Q: The site on this target, a DnaD domain-containing protein from Eubacteriales, features a helical lysine right beside a proline. The binder is an 83-residue minibinder.

Target sequence: MAVFRQIHIDFWQDGFILDLTPEEKYFYLYLMTNSKTTQCGVYELPKRIIETETGYNRETIEKLLDRFKDYEKIIYDKDTNEIFIYNWVKYNKIVSPKVKKCVEKELRAIKSKKLINLFLNECSKYGYSIDTLSIPIPKVEINFKNHYGEEKEKKEK

Starting binder sequence: GEELLEKRKKEFAEIGLELFKEVKEQNPDIDKDDAFVMAEFLLDGQIDEYEEEGEGEFSLDDLEEVFLMVMELVEEEFPELYQ

Predicted structure:
């Protein structure tokens, strides 16, 4: 089915990447290129698969996932074993009809409503249109109005 | 102005066709829609480089039009993929 996942060669020149350890460089590249990756950058990735494909043990994998969460590059949902990659859609633009349909299909398979919401926020940030009628939309917006008030409205474009 | 933009769109669409063919050649069993997605990624990278060289910028609508042109060219050259 899918046969390869592409990375811009400028990956190796990125200031964040340059400062990573060799282990972290390998792991980040793995997260962007493994056999479970999707067009939308949100996908199921059980830790057992990570162990098998990278060769790292569970403890190392959990530390690396936590590091990239702390770096603000991913969010891993431990309840659903799903991952979200920040800025994925910057480089994997959701513009053509084929890509839009692929992304909508992929999102229907995602169980984590938190990660779907993060993805939709990224789409809004980059100006992409996604048909949300056919995918689960979290009810976080109601809670947001009750708890966070105007915080997001203070952010400018 | 407008004629120059359309010429560039057609040029990139031809590049997209060649990229689609390369993807298919390297991956003979790839699904057509996946091959389009991969070719579009590669084409977008080339368009981004071109824009950085100061020749202007494709809107998201311009980019979508180029990708639709690629789909048309592929259907013309490989009608068997649509049977």
């Amino acid at each position: 089915m899918a046969v390869f996942r592409q990375i811009h060669i400028d990956f190796w020149q990125d200031g964040f990447i340059l400062d990573l350890t060799p282990e972290e460089k390998y792991f980040y590249l793995y997260l962007m290129t493994n056999s479970k990756t999707t067009q939308c950058g949100v996908y199921e990735l059980p830790k057992r698969i990570i162990e098998t494909e990278t060769g790292y043990n569970r403890e190392t994998i959990e530390k690396l996932l936590d590091r990239f969460k702390d770096y603000e590059k991913i969010i891993y949902d431990k309840d659903t074993n799903e991952i979200f990659i920040y800025n994925w859609v910057k480089y994997n633009k959701i513009v053509s009809p084929k890509v839009k349909k692929c992304v909508e299909k992929e999102l229907r398979a995602i169980k984590s409503k938190k990660l779907i919401n993060l993805f939709l926020n990224e789409c809004s940030k980059y100006g992409y249109s996604i048909d949300t009628l056919s995918i689960p939309i979290p009810k976080v917006e109601i809670n947001f109005k009750n708890h966070y008030g105007e915080e997001k409205e203070k952010k400018e474009k | 102005g407008e004629e120059l933009l359309e010429k560039r769109k057609k040029e990139f669409a031809e590049i997209g066709l060649e990229l689609f063919k390369e993807v298919k050649e390297q991956n003979p069993d790839i699904d057509k829609d996946d091959a389009f997605v991969m070719a579009e990624f590669l084409l977008d990278g080339q368009i981004d480089e071109y824009e950085e060289e100061g020749e202007g910028e494709f809107s998201l609508d311009d980019l979508e039009e180029v990708f639709l042109m690629v789909m048309e060219l592929v259907e013309e050259e490989f009608p068997e993929l649509y049977q």

What kind of evidence describes this pair?

A: Every structure and outcome here is computed, and none rests on a binding measurement. Each design is compared with its parent, the best design up to that point.

Q: What happens with arginine in place of Phe41, in the binder's second helix?

A: The design is far superior by the score and becomes the parent. Phenylalanine lies against the target's Gln6 and Asn92. Arginine keeps the Asn92 contact, reaches Val99, and hydrogen-bonds to Gln39 and the Lys93 backbone. A long hydrogen-bond donor seems to suit this polar patch, even though binder Asp44 loses its salt bridge to Lys93.

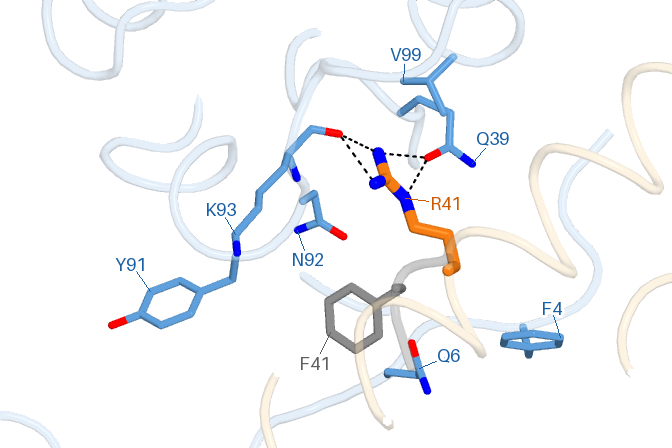
Arginine (orange) in place of Phe41 (gray), with target residues including Gln39, Asn92 and Lys93 in blue. Each close-up shows one of several predicted models, with close polar atoms joined by dashes; a bond that most other predictions lack is treated as absent in the text.

Q: And asparagine in place of Asp33, histidine in place of Glu40 and phenylalanine in place of Leu42, all along that helix?

A: That combination is far inferior by the score, so the parent stays. In the parent, Asp33 pairs with target Lys98 and Lys101, Glu40 hydrogen-bonds to target Ser96, and Leu42 touches target Phe4. The variant cannot be placed reliably, so its contacts are unknown. Removing two acids near lysines is a plausible cause.

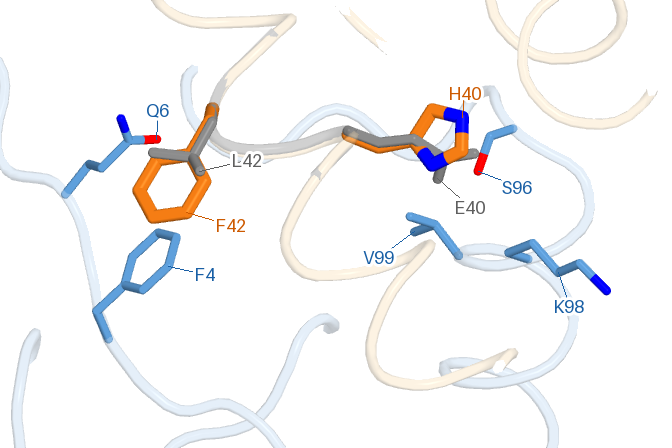
Phenylalanine in place of Leu42 and histidine in place of Glu40, overlaid on the parent's pose near target Phe4, Ser96 and Lys98.

Q: What about glycine in place of Asp33, phenylalanine in place of Leu42 and alanine in place of Asp48?

A: By the score it is far inferior, and it is set aside. Phenylalanine still meets target Phe4, but glycine only grazes Lys98 and alanine has no lasting contact. The salt bridges to target Lys93, Lys98 and Lys101 disappear. Glycine may also loosen the helix, though the three effects cannot be separated.

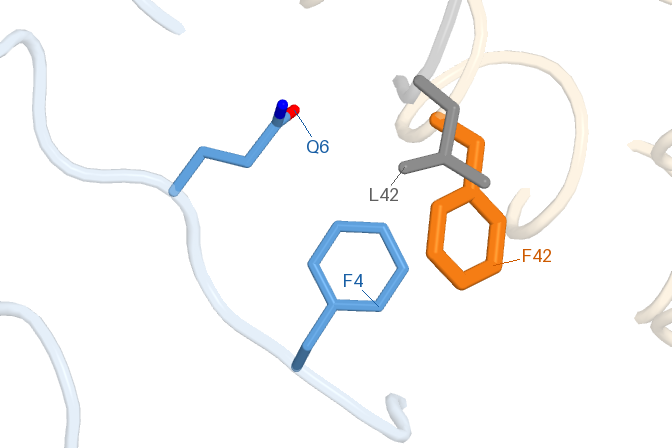
Phenylalanine in place of Leu42, beside target Phe4 and Gln6.

Q: In the third helix, how does glutamate in place of Met71 fare?

A: It is about level with the parent, and methionine stays. Contact with target Pro97 and Lys98 gives way to a salt bridge with Lys98, apparently an even trade.

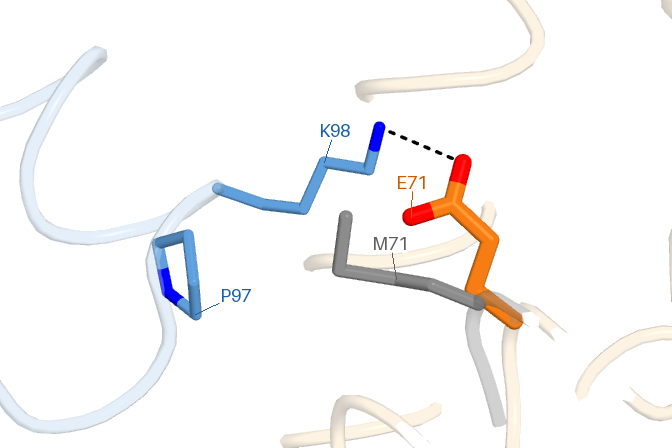
Glutamate in place of Met71, beside target Pro97 and Lys98.

Q: What does glutamine in place of Asp44 do in the second helix?

A: It gives a design that is superior by the score and is carried forward. Aspartate has no stable target contact in the parent, and glutamine only brushes Lys93. Meanwhile, binder Asp48 exchanges its Lys93 salt bridge for contact with target His8. These small changes do not clearly explain the gain.

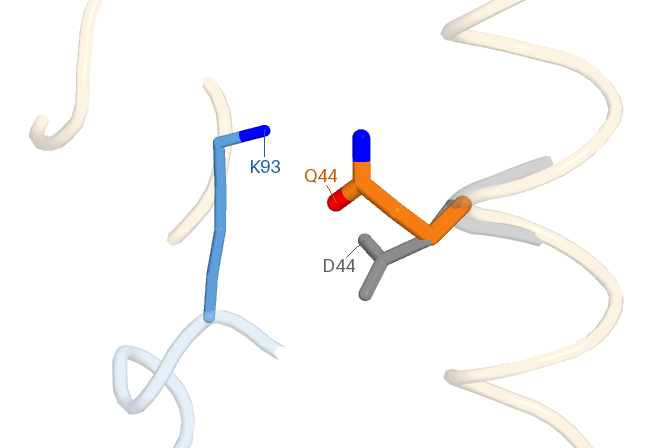
Glutamine in place of Asp44, near target Lys93.

Q: Suppose there is asparagine in place of Asp33, threonine in place of Asp48 and methionine in place of Leu60?

A: The result is far inferior by the score and is not kept. Asparagine hydrogen-bonds to target Lys98 but, being neutral, forms neither of aspartate's salt bridges. Threonine loses the hold on target His8, while methionine, in the third helix, keeps target Tyr128 but loses Gly127. The missing charge at position 33 is a recurring suspect, though other substitutions accompany it.

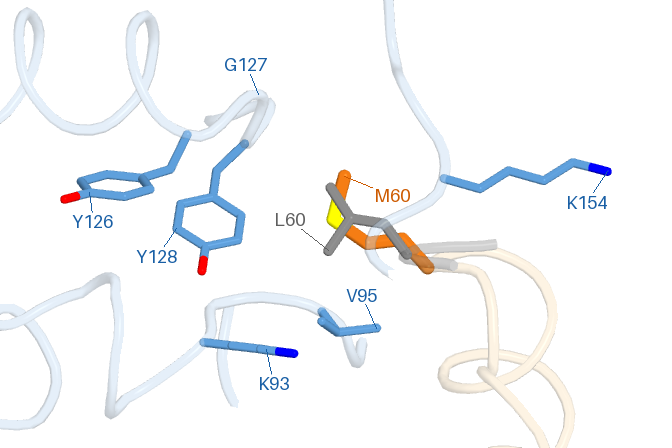
Methionine in place of Leu60, near target Val95, Gly127 and Tyr128.

Q: How about aspartate in place of Glu40, phenylalanine in place of Leu60 and tyrosine in place of Phe67?

A: This design is superior by the score, and all three substitutions enter the parent. The shorter acid keeps the hydrogen bond to target Ser96 and also nestles against it. Phenylalanine spans target Val95 and Tyr128, where leucine touches Gly127 and Tyr128. Tyrosine retains the contacts with Val95 and Ser96.

Elsewhere, binder Gln44 gains hydrogen bonds to the backbone of target Tyr91 and Lys93, while binder Asp33 loses its bridge to Lys101. A closer fit along the target's loop may be responsible, but no single substitution can take the credit.

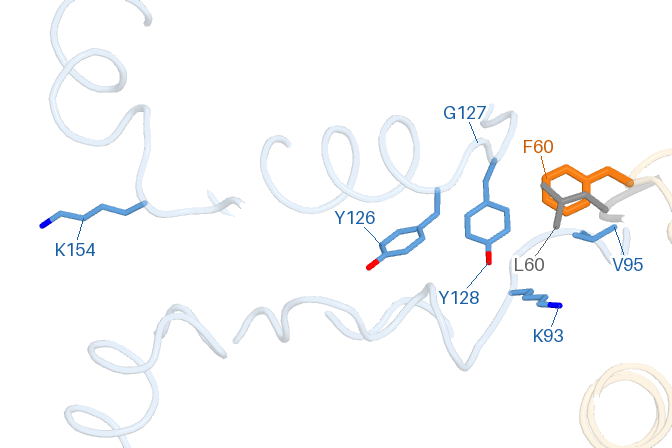
Phenylalanine in place of Leu60, near target Val95, Gly127 and Tyr128.

Q: What follows from leucine in place of both Phe60 and Tyr67, with glutamate in place of Met71?

A: A design far inferior by the score, which leaves the parent unchanged. Leu60 touches target Gly127 and Tyr128 but not Val95, Leu67 still meets Val95 and Ser96, and Glu71 pairs with Lys98. Binder Gln44 loses its bond to Tyr91. Since glutamate alone makes little difference on an earlier parent, the smaller side chains in place of rings are the likelier cause.

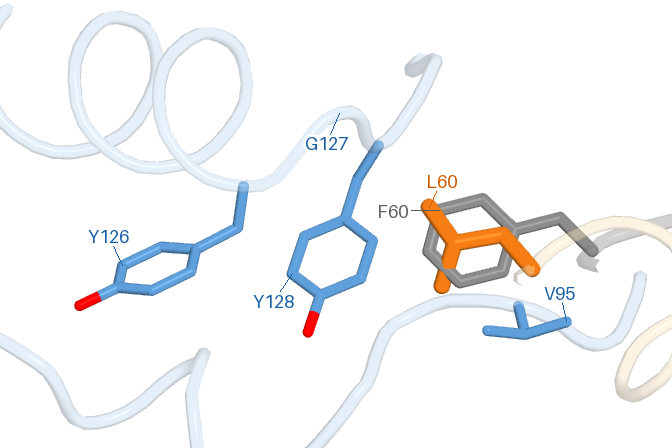
Leucine in place of Phe60, near target Val95, Gly127 and Tyr128.

Q: And glutamate in place of Leu68, also in the third helix?

A: The score hardly moves, and leucine is retained. Glutamate only skims target Pro97, which leucine rests against. Binder Met71 picks up contact with that proline, perhaps compensating.

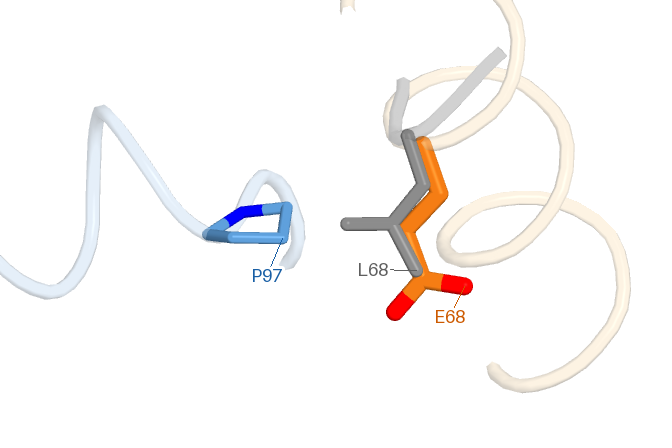
Glutamate in place of Leu68, beside target Pro97.

Q: What is the effect of phenylalanine in place of Gln44?

A: It is inferior by the score, so glutamine stays. The ring still lies against target Lys93 but cannot make glutamine's hydrogen bonds to the Tyr91 and Lys93 backbone. Binder Asp48 also loses the Lys93 salt bridge it has in this parent. Packing alone seems a poor replacement for those polar links.

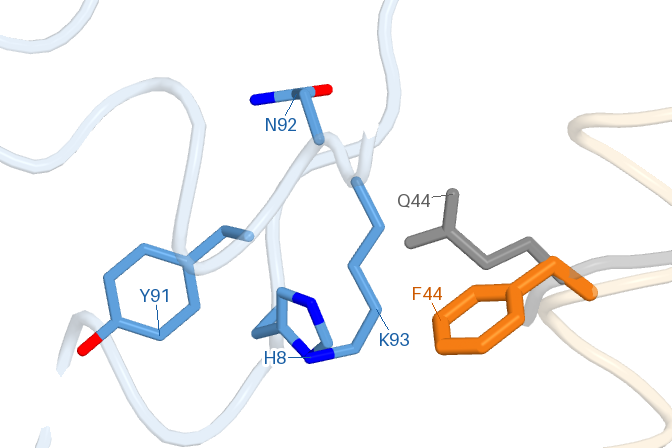
Phenylalanine in place of Gln44, near target Tyr91, Asn92 and Lys93.

Q: How does this parent respond to phenylalanine in place of Arg41?

A: The reversion is far inferior by the score and is dropped. The ring returns to target Gln6 and Asn92, giving up hydrogen bonds to Gln39 and the backbone of Asn92 and Lys93. Binder Gln44 loses both its backbone bonds too, which suggests that arginine helps position the target loop for its neighbour.

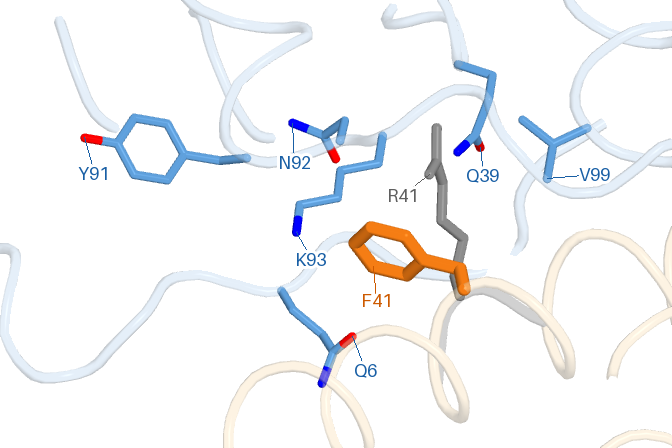
Phenylalanine in place of Arg41, near target Gln6, Gln39, Asn92 and Lys93.

Q: What about serine in place of Asp33?

A: By the score, serine is far inferior, and aspartate remains. The salt bridge to target Lys98 dwindles to a glancing touch, the binder shifts, and its Gln44 loses both backbone hydrogen bonds. This design isolates position 33 and supports the idea that its charge anchors the pose.

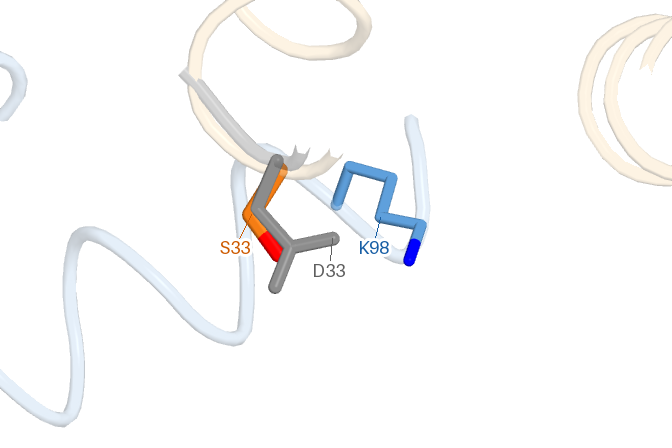
Serine in place of Asp33, beside target Lys98.

Q: And next door, lysine in place of Asp34?

A: That is far inferior by the score and goes no further. Aspartate sits against target Met1 and hydrogen-bonds to its backbone. The variant has no dependable pose, but a long, positive side chain presumably cannot stand in for a short hydrogen-bond acceptor there.

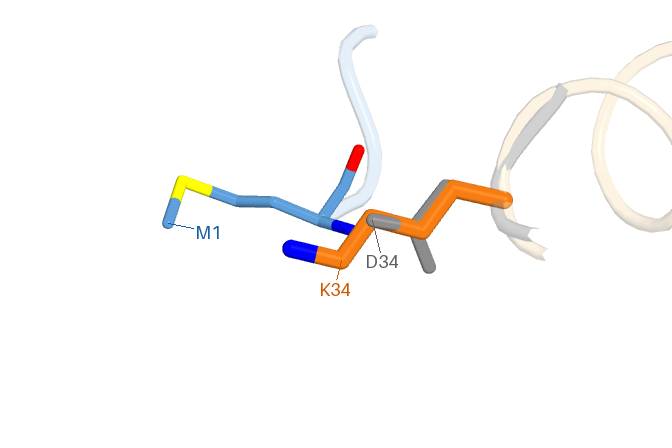
Lysine in place of Asp34, overlaid on the parent's pose beside target Met1.

Q: What comes of glutamine in place of Met38, leucine in place of Phe60 and phenylalanine in place of Tyr67?

A: The design roughly ties with the parent, which stays. Glutamine, in the second helix, keeps target Val3 and Phe4 but loses Ala2. Leu60 trades target Val95 for Gly127, and Phe67 keeps Val95 and Ser96. Binder Gln44 loses its backbone bonds, possibly offset by a new bridge from binder Glu64 to target Lys100. Neither the ring at 60 nor the hydroxyl at 67 appears essential in this combination.

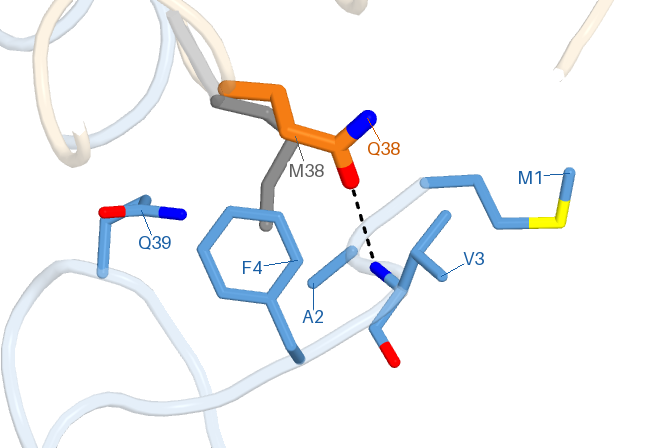
Glutamine in place of Met38, near target Ala2, Val3 and Phe4.

Q: How about glutamate in place of Asn27, leucine in place of Arg41 and valine in place of Gln44?

A: Together they are far inferior by the score, and none is kept. Glutamate, in a binder loop, makes fuller contact with target Val3 than asparagine does. But leucine merely grazes target Arg5, Gln6 and Gln39, and valine finds no steady partner. Losing the hydrogen bonds from 41 and 44 probably dominates, in line with the single substitutions there.

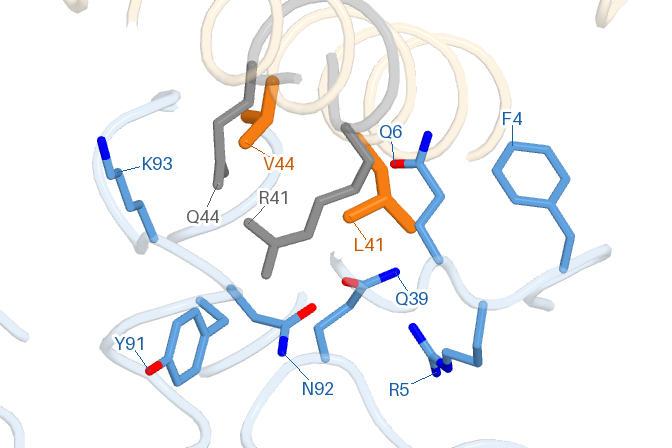
Leucine in place of Arg41 and valine in place of Gln44, near target Gln39, Tyr91, Asn92 and Lys93.

Q: What does tryptophan in place of Leu68 do?

A: It leaves the score essentially unchanged, so leucine stays. Both side chains lean on target Pro97, and with tryptophan binder Met71 does too. Taken with the glutamate result, this suggests a tolerant position.

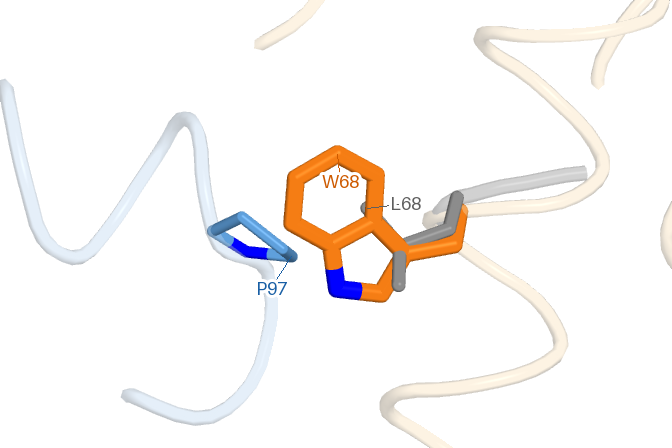
Tryptophan in place of Leu68, beside target Pro97.

Q: And tryptophan in place of Met38, leucine in place of Tyr67 and isoleucine in place of Leu68?

A: This design is far inferior by the score and is discarded. In the parent, Met38 covers target Ala2, Val3 and Phe4, while Tyr67 and Leu68 line the stretch from Val95 to Pro97. The variant's placement is too uncertain to give contacts. Tryptophan may be too bulky, or the ring at 67 may be missed, but neither is isolated.

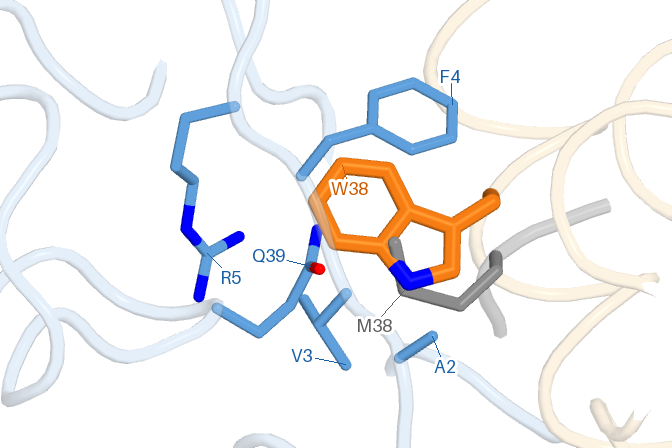
Tryptophan in place of Met38, near target Ala2, Val3 and Phe4.

Q: Which design stands highest overall?

A: The one carrying Asp40, Arg41, Gln44, Phe60 and Tyr67. It is far superior to the start by the score, and its interface is predicted with confidence.

Its sequence: GEELLEKRKKEFAEIGLELFKEVKEQNPDIDKDDAFVMADRLLQGQIDEYEEEGEGEFSFDDLEEVYLMVMELVEEEFPELYQ

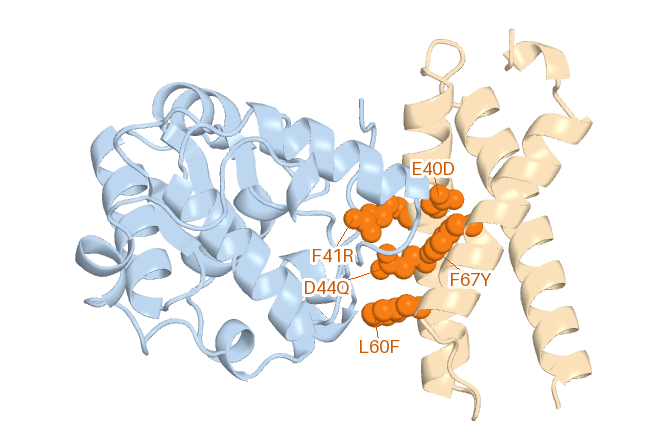
The whole complex, with the target pale blue, the binder pale orange and side chains that differ from the start as orange spheres.

Q: What does this target want from a binder?

A: The predictions favor an interface carried by polar side chains on the second helix. The clearest preferences are arginine at 41, bonding to target Gln39 and the backbone of Asn92 and Lys93, and aspartate at 33, pairing with target Lys98. They also favor aspartate at 34 against target Met1, and glutamine at 44 along the Tyr91 and Lys93 backbone.

With less certainty, since these change only in groups, they favor an acid at 40 for target Ser96, a flexible side chain at 38, a hydrophobic one at 60 and an aromatic ring at 67 against target Val95. Positions 68 and 71 accept the alternatives tried singly. The changes to avoid are removing the charge at 33, reversing it at 34, and putting hydrophobic side chains at 41 or 44.